# Reading swaps in a minibinder against a tetratricopeptide repeat protein

The target is a tetratricopeptide repeat protein, or possibly one domain of it, from an unclassified Nostoc.

Target sequence: MAHYQQSRNLYEQLGKEKDIADLWYWLADCYRNWSKYHQAVECEQKVLAIRHQLDDQTRIALAHYQLGRIYQTWGKYEQAIAYHQQSHDLYKQLGLENNVANQLSWIASCYRNLKDYTKAIEYYQQSRNLHQQLGHNESEATRYRQLGNSQRLLAKNTSDRAVAFEFLA

Starting binder, 65 residues: SSDPAMALSLAILAIYILVKSKGLPKEFRKALKKLAKKIFRIRKAISGDDDNEEEFELGFDIDDD

This is the structural model for those sequences.
């Protein structure tokens, strides 16, 4: 009887900690959409601490994704890439290939915003290839459009440099 | 972010709190989870910056009593 009650109490406490982390996660999402980025990051640090305590690897990867989104919305694209990479690596370790493909496209979008269109194209291609292997037709089509846009921007950037050089000559 | 995106995010948080309080019958909590998913999709559509797939938090499990 006492051991059964201790087990139930532990399961109840673990459930409460999971729910507390989920509340911090959604509060961080609210702060991000409110442009309160310091507060959003603070909330996600609390999410990470709890999920590490629970050893919830899938939700840890999701917390890294959310940090990537916070920094991306903030315009801090290098930091966003670092967090999306951590999410990607953990999802890959866990064999969650759909989530891997999703993180690759978020990394690509960060490089596009940095105007590194060569890198953006590389990551969009990787995401497209994985979605193709998984049979995700809508995601694959979206990647094709993103690739076309990035290739157009790369070509325009190259053309603008050529025109600027001609004026200096 | 815009005021609509912030308002939709607050709605998702409010639904999460209401679902986890378990003050409502299971079928109403199930309907609220579906509503939260619809609100999440609407918020994605109005944000417009990236067409990338957002990761939806699975913490809205109705059977997570």
């Amino acid at each position: 009887m006492a051991h059964y009650q201790q087990s139930r109490n532990l399961y109840e406490q673990l459930g409460k900690e999971k729910d507390i982390a989920d509340l911090w996660y959604w509060l961080a999402d609210c702060y991000r959409n409110w442009s309160k980025y310091h507060q959003a990051v603070e909330c996600e640090q609390k999410v990470l601490a709890i999920r590490h305590q629970l050893d919830d690897q899938t939700r840890i990867a999701l917390a890294h994704y959310q940090l990537g989104r916070i920094y991306q919305t903030w315009g801090k694209y290098e930091q966003a890439i670092a967090y999306h990479q951590q999410s990607h690596d953990l999802y890959k370790q866990l064999g969650l290939e759909n989530n891997v493909a999703n993180q690759l496209s978020w990394i690509a979008s960060c490089y596009r915003n940095l105007k590194d269109y060569t890198k953006a194209i590389e990551y969009y291609q990787q995401s497209r290839n994985l979605h193709q292997q998984l049979g995700h037709n809508e995601s694959e089509a979206t990647r094709y459009r993103q690739l076309g846009n990035s290739q157009r921007l790369l070509a325009k950037n190259t053309s603008d440099r050529a025109v600027a050089f001609e004026f200096l000559a | 972010s815009s005021d609509p995106a912030m308002a939709l995010s607050l709605a998702i948080l409010a639904i999460y709190i209401l679902v986890k309080s378990k003050g409502l019958p299971k079928e109403f909590r199930k309907a609220l989870k579906k509503l939260a998913k619809k609100i999440f999709r609407i918020r994605k559509a109005i944000s417009g910056d990236d067409d990338n797939e957002e990761e939806f938090e699975l913490g809205f499990d109705i059977d997570d009593d």

The target's site is mostly helical. It includes nonpolar side chains (Leu23, Trp26, Cys30, Trp34, Trp106), acids (Asp19, Asp22, Asp29), amides (Asn99, Asn102, Gln103) and arginines (Arg32, Arg59, Arg69, Arg143).

Every structure and binding effect here is computed, not measured. Each mutant is compared with its parent, the best design so far.

## 1. F60S

Binder Phe60, in a loop, rests against target Trp26. Does the F60S mutant still hold the target as well as before?

Prediction: Yes, and even better. Ser60 meets target Lys18 and hydrogen-bonds to target Asp22, while binder Phe56 takes over against Trp26. Adding polar bonds while keeping that ring covered may explain the gain. F60S is carried forward.

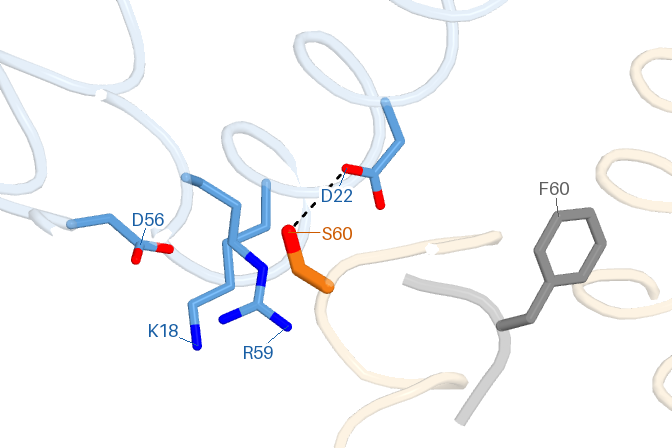
F60S near target Lys18 and Asp22, with the parent overlaid on the new pose, the old side chain gray, the new one orange and target residues blue. In every panel, a dashed line is a polar contact in that particular model; the discussion ignores those that don't recur across predictions.

## 2. L58W

Binder Leu58, in helix 3, touches target Trp26 and hydrogen-bonds to it through the backbone. Gain, loss or no change from L58W?

Prediction: Loss. Trp58 still touches Trp26, but the backbone bond disappears, perhaps because the bulky ring displaces the main chain.

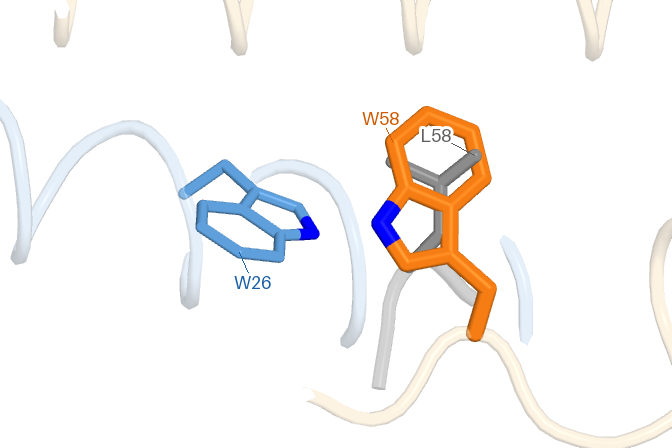
L58W beside target Trp26.

## 3. M6R and S9Y

In binder helix 1, Met6 lies against target Asn33 and Trp34, while Ser9 touches target Cys30 and hydrogen-bonds to target Asp29 and Asn33. Would one anticipate weaker binding with M6R and S9Y?

Prediction: Yes, far weaker binding is anticipated. The mutant cannot be placed reliably, so its contacts are unknown. Tyrosine may crowd a space suited to serine, but either swap could be responsible.

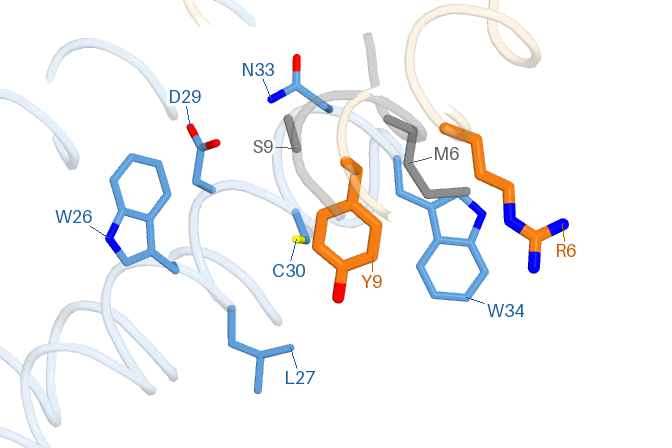
M6R and S9Y overlaid on the parent's pose, near target Cys30, Asn33 and Trp34.

## 4. E55D

Binder Glu55, in helix 3, lies along target Leu62 and Tyr65 and hydrogen-bonds to target Asn99, Asn102 and Gln103. Is E55D likely to reinforce the interaction?

Prediction: No, it is likely undermined. Asp55 keeps those bonds and adds one to target Tyr91, but leaves Leu62. Binder Ile17 also loses target Leu23. The longer glutamate probably spans this pocket more comfortably.

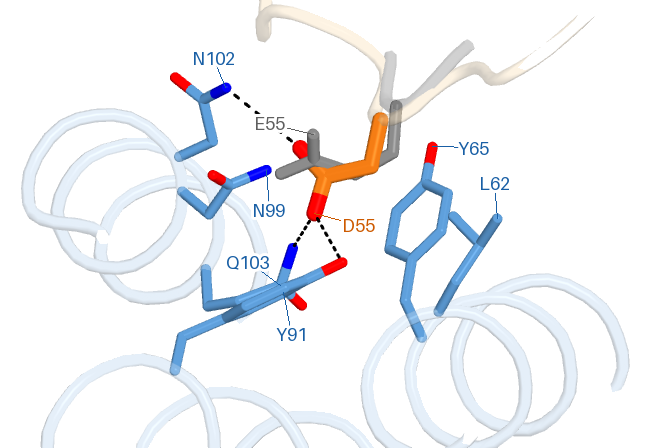
E55D among target Leu62, Tyr65, Tyr91 and Asn102.

## 5. Y16F and R43K

Binder Tyr16, in helix 1, hydrogen-bonds to target Asp22. Binder Arg43, in helix 2, forms a salt bridge with target Asp29. With Y16F and R43K, does the mutant hold on as well as its parent?

Prediction: No, it holds on far less well. Lys43 keeps the bridge, whereas Phe16 touches Asp22 without bonding to it. The missing hydroxyl is a plausible cause, though neither swap is tested alone.

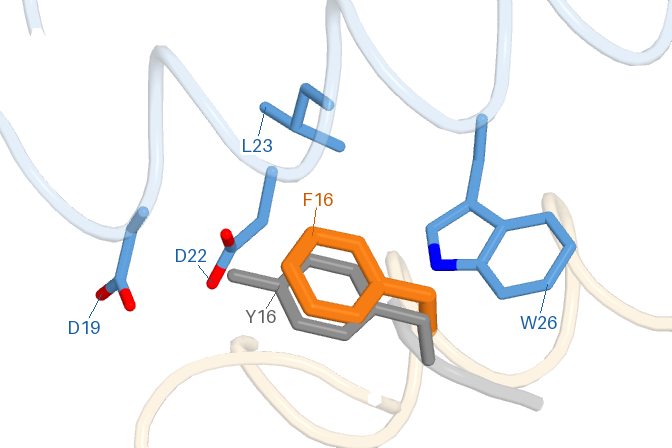
Y16F near target Asp22, Leu23 and Trp26.

## 6. L10F

Binder Leu10, in helix 1, sits against target Cys30. Gain, loss or no change from L10F?

Prediction: Gain. Phe10 has the same partner, so the contacts offer no clear explanation, although a broader ring may cover this nonpolar patch better. L10F joins F60S in the parent.

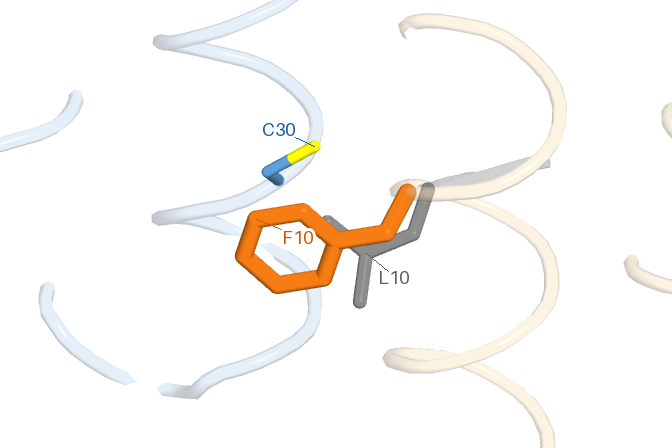
L10F beside target Cys30.

## 7. E55N and G59V

Binder Glu55 bonds to the target's amide cluster, and Gly59, also in helix 3, only grazes target Asp22. Would one anticipate weaker binding with E55N and G59V?

Prediction: Yes, much weaker. The binder moves, bringing both new side chains against target Trp26. Asn55 leaves the amides for target Tyr25, and the binder's loop loses salt bridges to target Arg112 and Arg145. This mutant cannot show which swap drives the move.

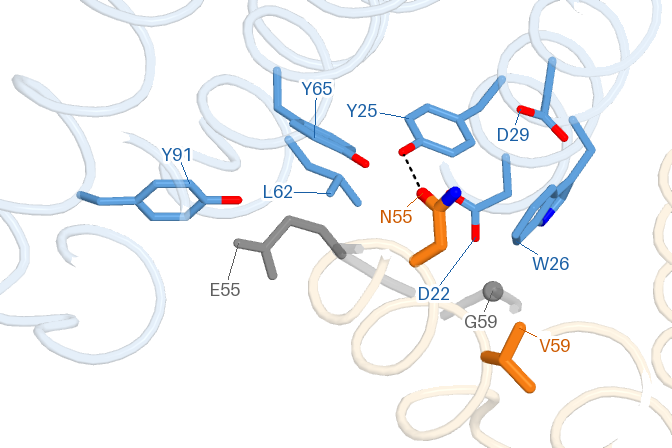
E55N and G59V near target Tyr25, Trp26 and Tyr65.

## 8. A5E and D51E

Binder Ala5, in helix 1, brushes target Asn33, and binder Asp51, in the loop before helix 3, pairs with target Arg145. Are A5E and D51E likely to reinforce the interaction?

Prediction: No, it is likely left about as is. Glu5 stays peripheral and Glu51 keeps the salt bridge, consistent with little change. Neither swap is kept from this mutant.

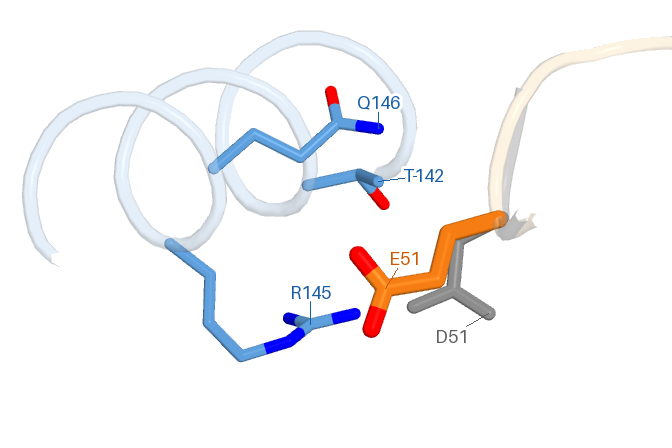
D51E near target Thr142, Arg145 and Gln146.

## 9. G59V

Binder Gly59 has no side chain and scarcely meets target Asp22. With G59V alone, does the mutant hold on as well as before?

Prediction: No, far less well. Val59 presses against target Trp26, the binder repositions, and its bridges to target Arg112 and Arg145 break again. Valine thus suffices for a large loss without E55N, probably because the parent's pose leaves no room for it.

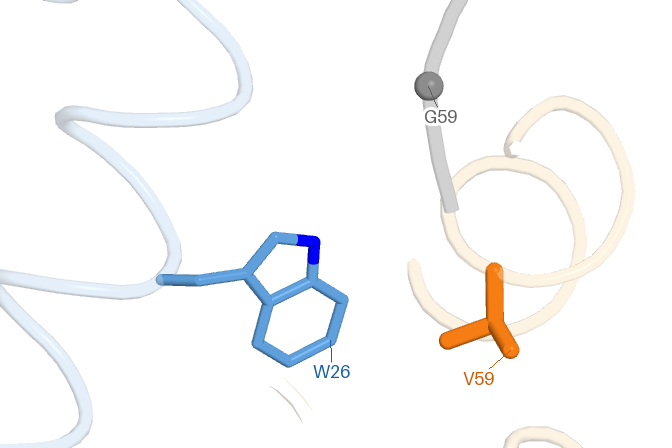
G59V beside target Trp26, with the parent overlaid on the new pose.

## 10. L13F

Binder Leu13, in helix 1, nestles against target Trp26 and Cys30. Gain, loss or no change from L13F?

Prediction: A large loss. Phe13 additionally reaches target Leu23, but binder Ile17 loses that residue, and binder Phe40 and the Leu58 backbone lose contacts with Trp26. The ring may wedge its neighbours away.

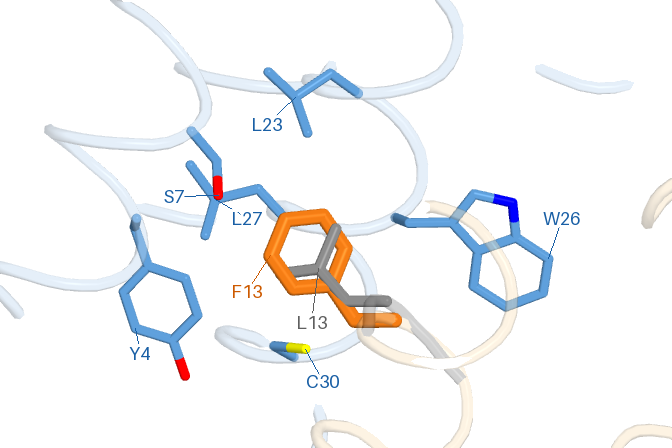
L13F among target Leu23, Trp26, Leu27 and Cys30.

## 11. F56Y

Binder Phe56, in helix 3, leans on target Trp26. Would one anticipate the F56Y mutant to bind less well than the parent?

Prediction: Yes, far weaker binding is anticipated. In an altered pose, Tyr56 hydrogen-bonds to target Asp22 and Arg51, while the binder's loop lets go of target Arg145 and loses contacts with target Ser105. Satisfying the hydroxyl seems to cost more elsewhere than it earns locally.

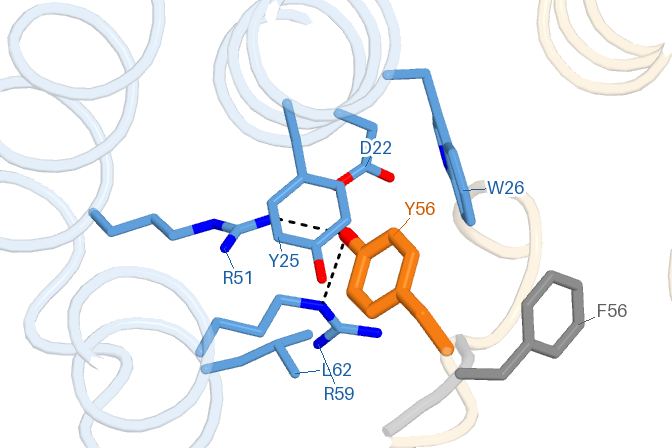
F56Y among target Asp22, Trp26 and Arg51.

## 12. F56W

The parent still has Phe56 against target Trp26. Is F56W likely to reinforce the interaction?

Prediction: No, it is likely undermined. Trp56 keeps that contact, but backbone bonds from binder Leu58 to target Trp26 and from binder Ser60 to target Asp22 vanish. Together with F56Y, this suggests that enlarging phenylalanine here disturbs other contacts.

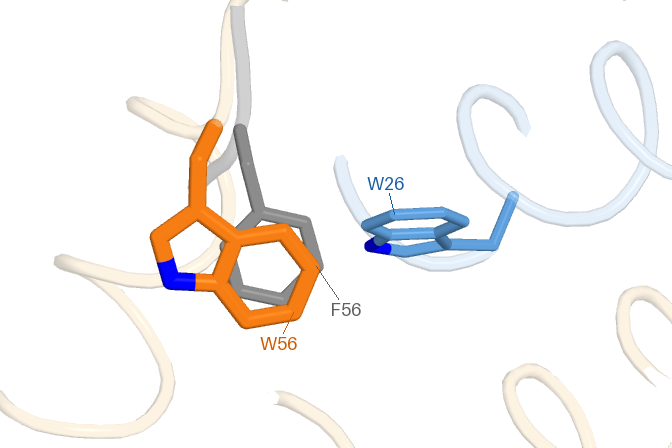
F56W beside target Trp26.

## 13. N52D

Binder Asn52, in the loop, hydrogen-bonds to target Ser105, Ser109, Arg143 and Gln146. Does the N52D mutant hold on as well as before?

Prediction: No, much less well. Asp52 retains only a contact with target Trp106. Aspartate matches asparagine in size, but its charged side chain cannot donate hydrogen bonds, which probably unravels the network.

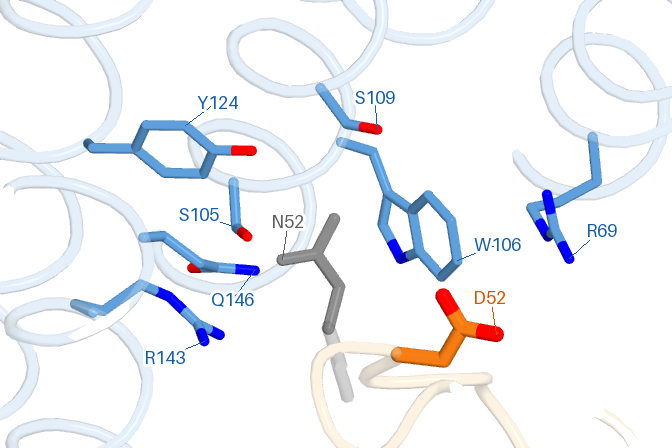
N52D among target Ser105, Trp106, Ser109 and Gln146.

## 14. D51Q

Binder Asp51 forms a salt bridge with target Arg145. Gain, loss or no change from D51Q?

Prediction: A large loss. Neutral Gln51 gives up the bridge and lies against target Trp106, while binder Asn52 loses bonds to target Ser105 and Ser109. A negative charge here appears to help anchor the loop.

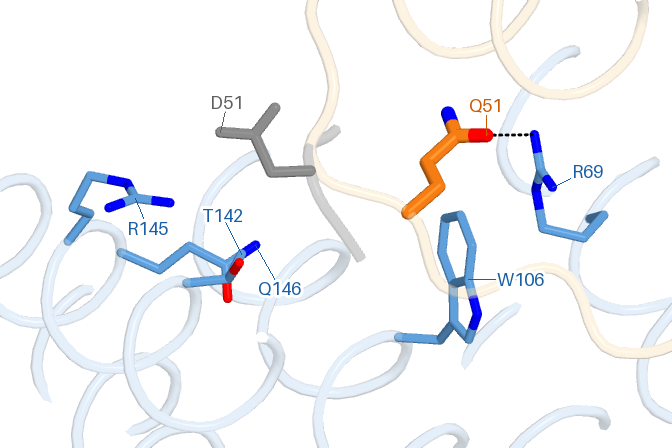
D51Q near target Trp106 and Arg145.

## 15. D51E and S60F

Binder Asp51 pairs with target Arg145, and binder Ser60 touches target Lys18 and bonds to target Asp22. Would one anticipate weaker binding with D51E and S60F?

Prediction: No, one would anticipate far better binding. The binder settles differently: Glu51 bridges to target Arg32 and Arg69 and touches target Trp106, despite nearby target Asp29. Phe60 returns to target Trp26, and binder Asp50 trades target Arg112 for Arg143.

D51E changes little alongside A5E, and serine beats phenylalanine at position 60 in the starting design, so these swaps may depend on each other or on binder Phe10. Both are carried forward, undoing F60S.

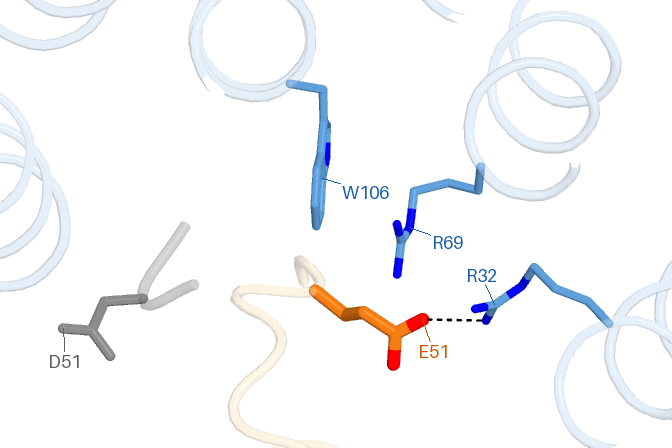
D51E near target Arg32, Arg69 and Trp106, with the parent overlaid on the new pose.

## 16. I17F

Binder Ile17, in helix 1, contacts target Leu23. Is I17F likely to reinforce the interaction?

Prediction: No, it is likely left much as it is. Phe17 also meets Leu23, suggesting that either nonpolar side chain serves. The parent keeps Ile17.

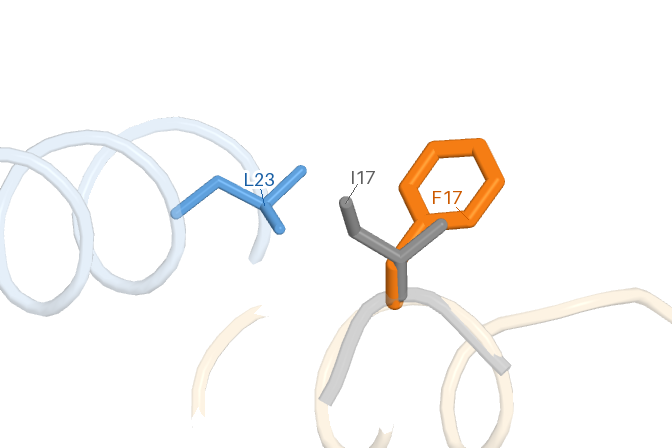
I17F beside target Leu23.

## 17. F10E and D50A

Binder Phe10 covers target Cys30 and Trp34, and binder Asp50, in the loop, pairs with target Arg143. With F10E and D50A, does the mutant hold on as well as before?

Prediction: No, it holds on less well. Glu10 hydrogen-bonds to Trp34 but leaves Cys30, while Ala50 forfeits the bridge and merely skims target Trp106. Lost nonpolar cover, lost charge pairing or both could be responsible.

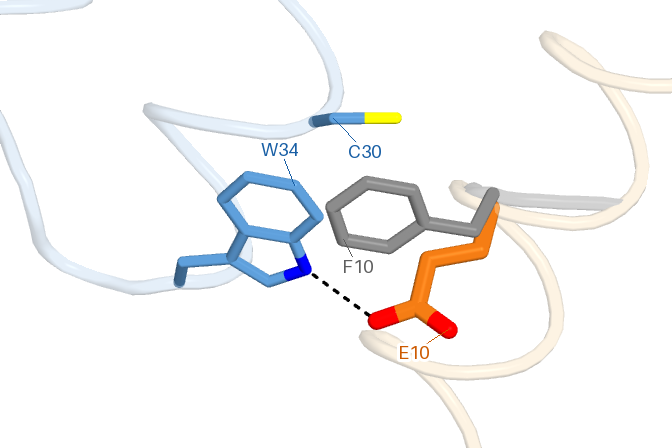
F10E near target Cys30 and Trp34.

## The resulting design

Mutant 15 is the best overall, predicted to bind far better than the start. It differs from the start only by L10F and D51E.

Final sequence: SSDPAMALSFAILAIYILVKSKGLPKEFRKALKKLAKKIFRIRKAISGDDENEEEFELGFDIDDD

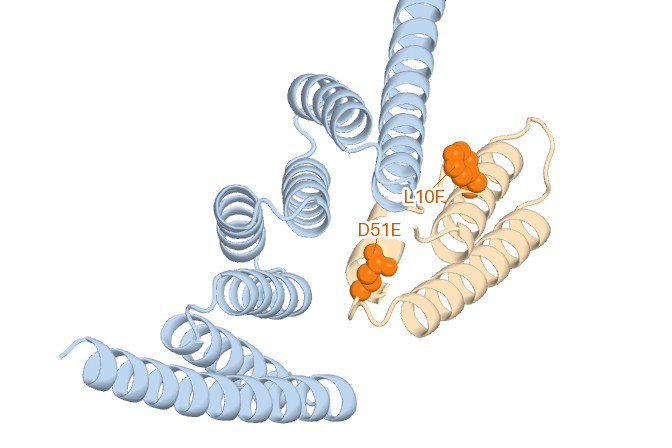
The final complex, with the target pale blue, the binder pale orange and the side chains changed by L10F and D51E as orange spheres.

## What this target wants from a binder

Along binder helix 1, the predictions favor nonpolar cover for the target's surface from Leu23 to Trp34, sized to each position: phenylalanine at 10, leucine at 13, and isoleucine or phenylalanine at 17. They also favor retaining binder Met6, Ser9, Tyr16 and Arg43, though that evidence comes only from paired swaps.

In the binder's loop and helix 3, they favor an acid at 51 facing the target's arginines, asparagine at 52 for hydrogen bonding, and glutamate at 55 reaching the target's amides. Around target Trp26, they favor binder Phe56, Leu58 and Gly59, with Phe60 in the company of Glu51 and Phe10.

The swaps to avoid, by these predictions, add bulk at binder positions 13, 56, 58 or 59, neutralize 51, make 52 acidic or shorten 55. Those tests all precede the final pose, and position 60 shows that a preference may change with its surroundings.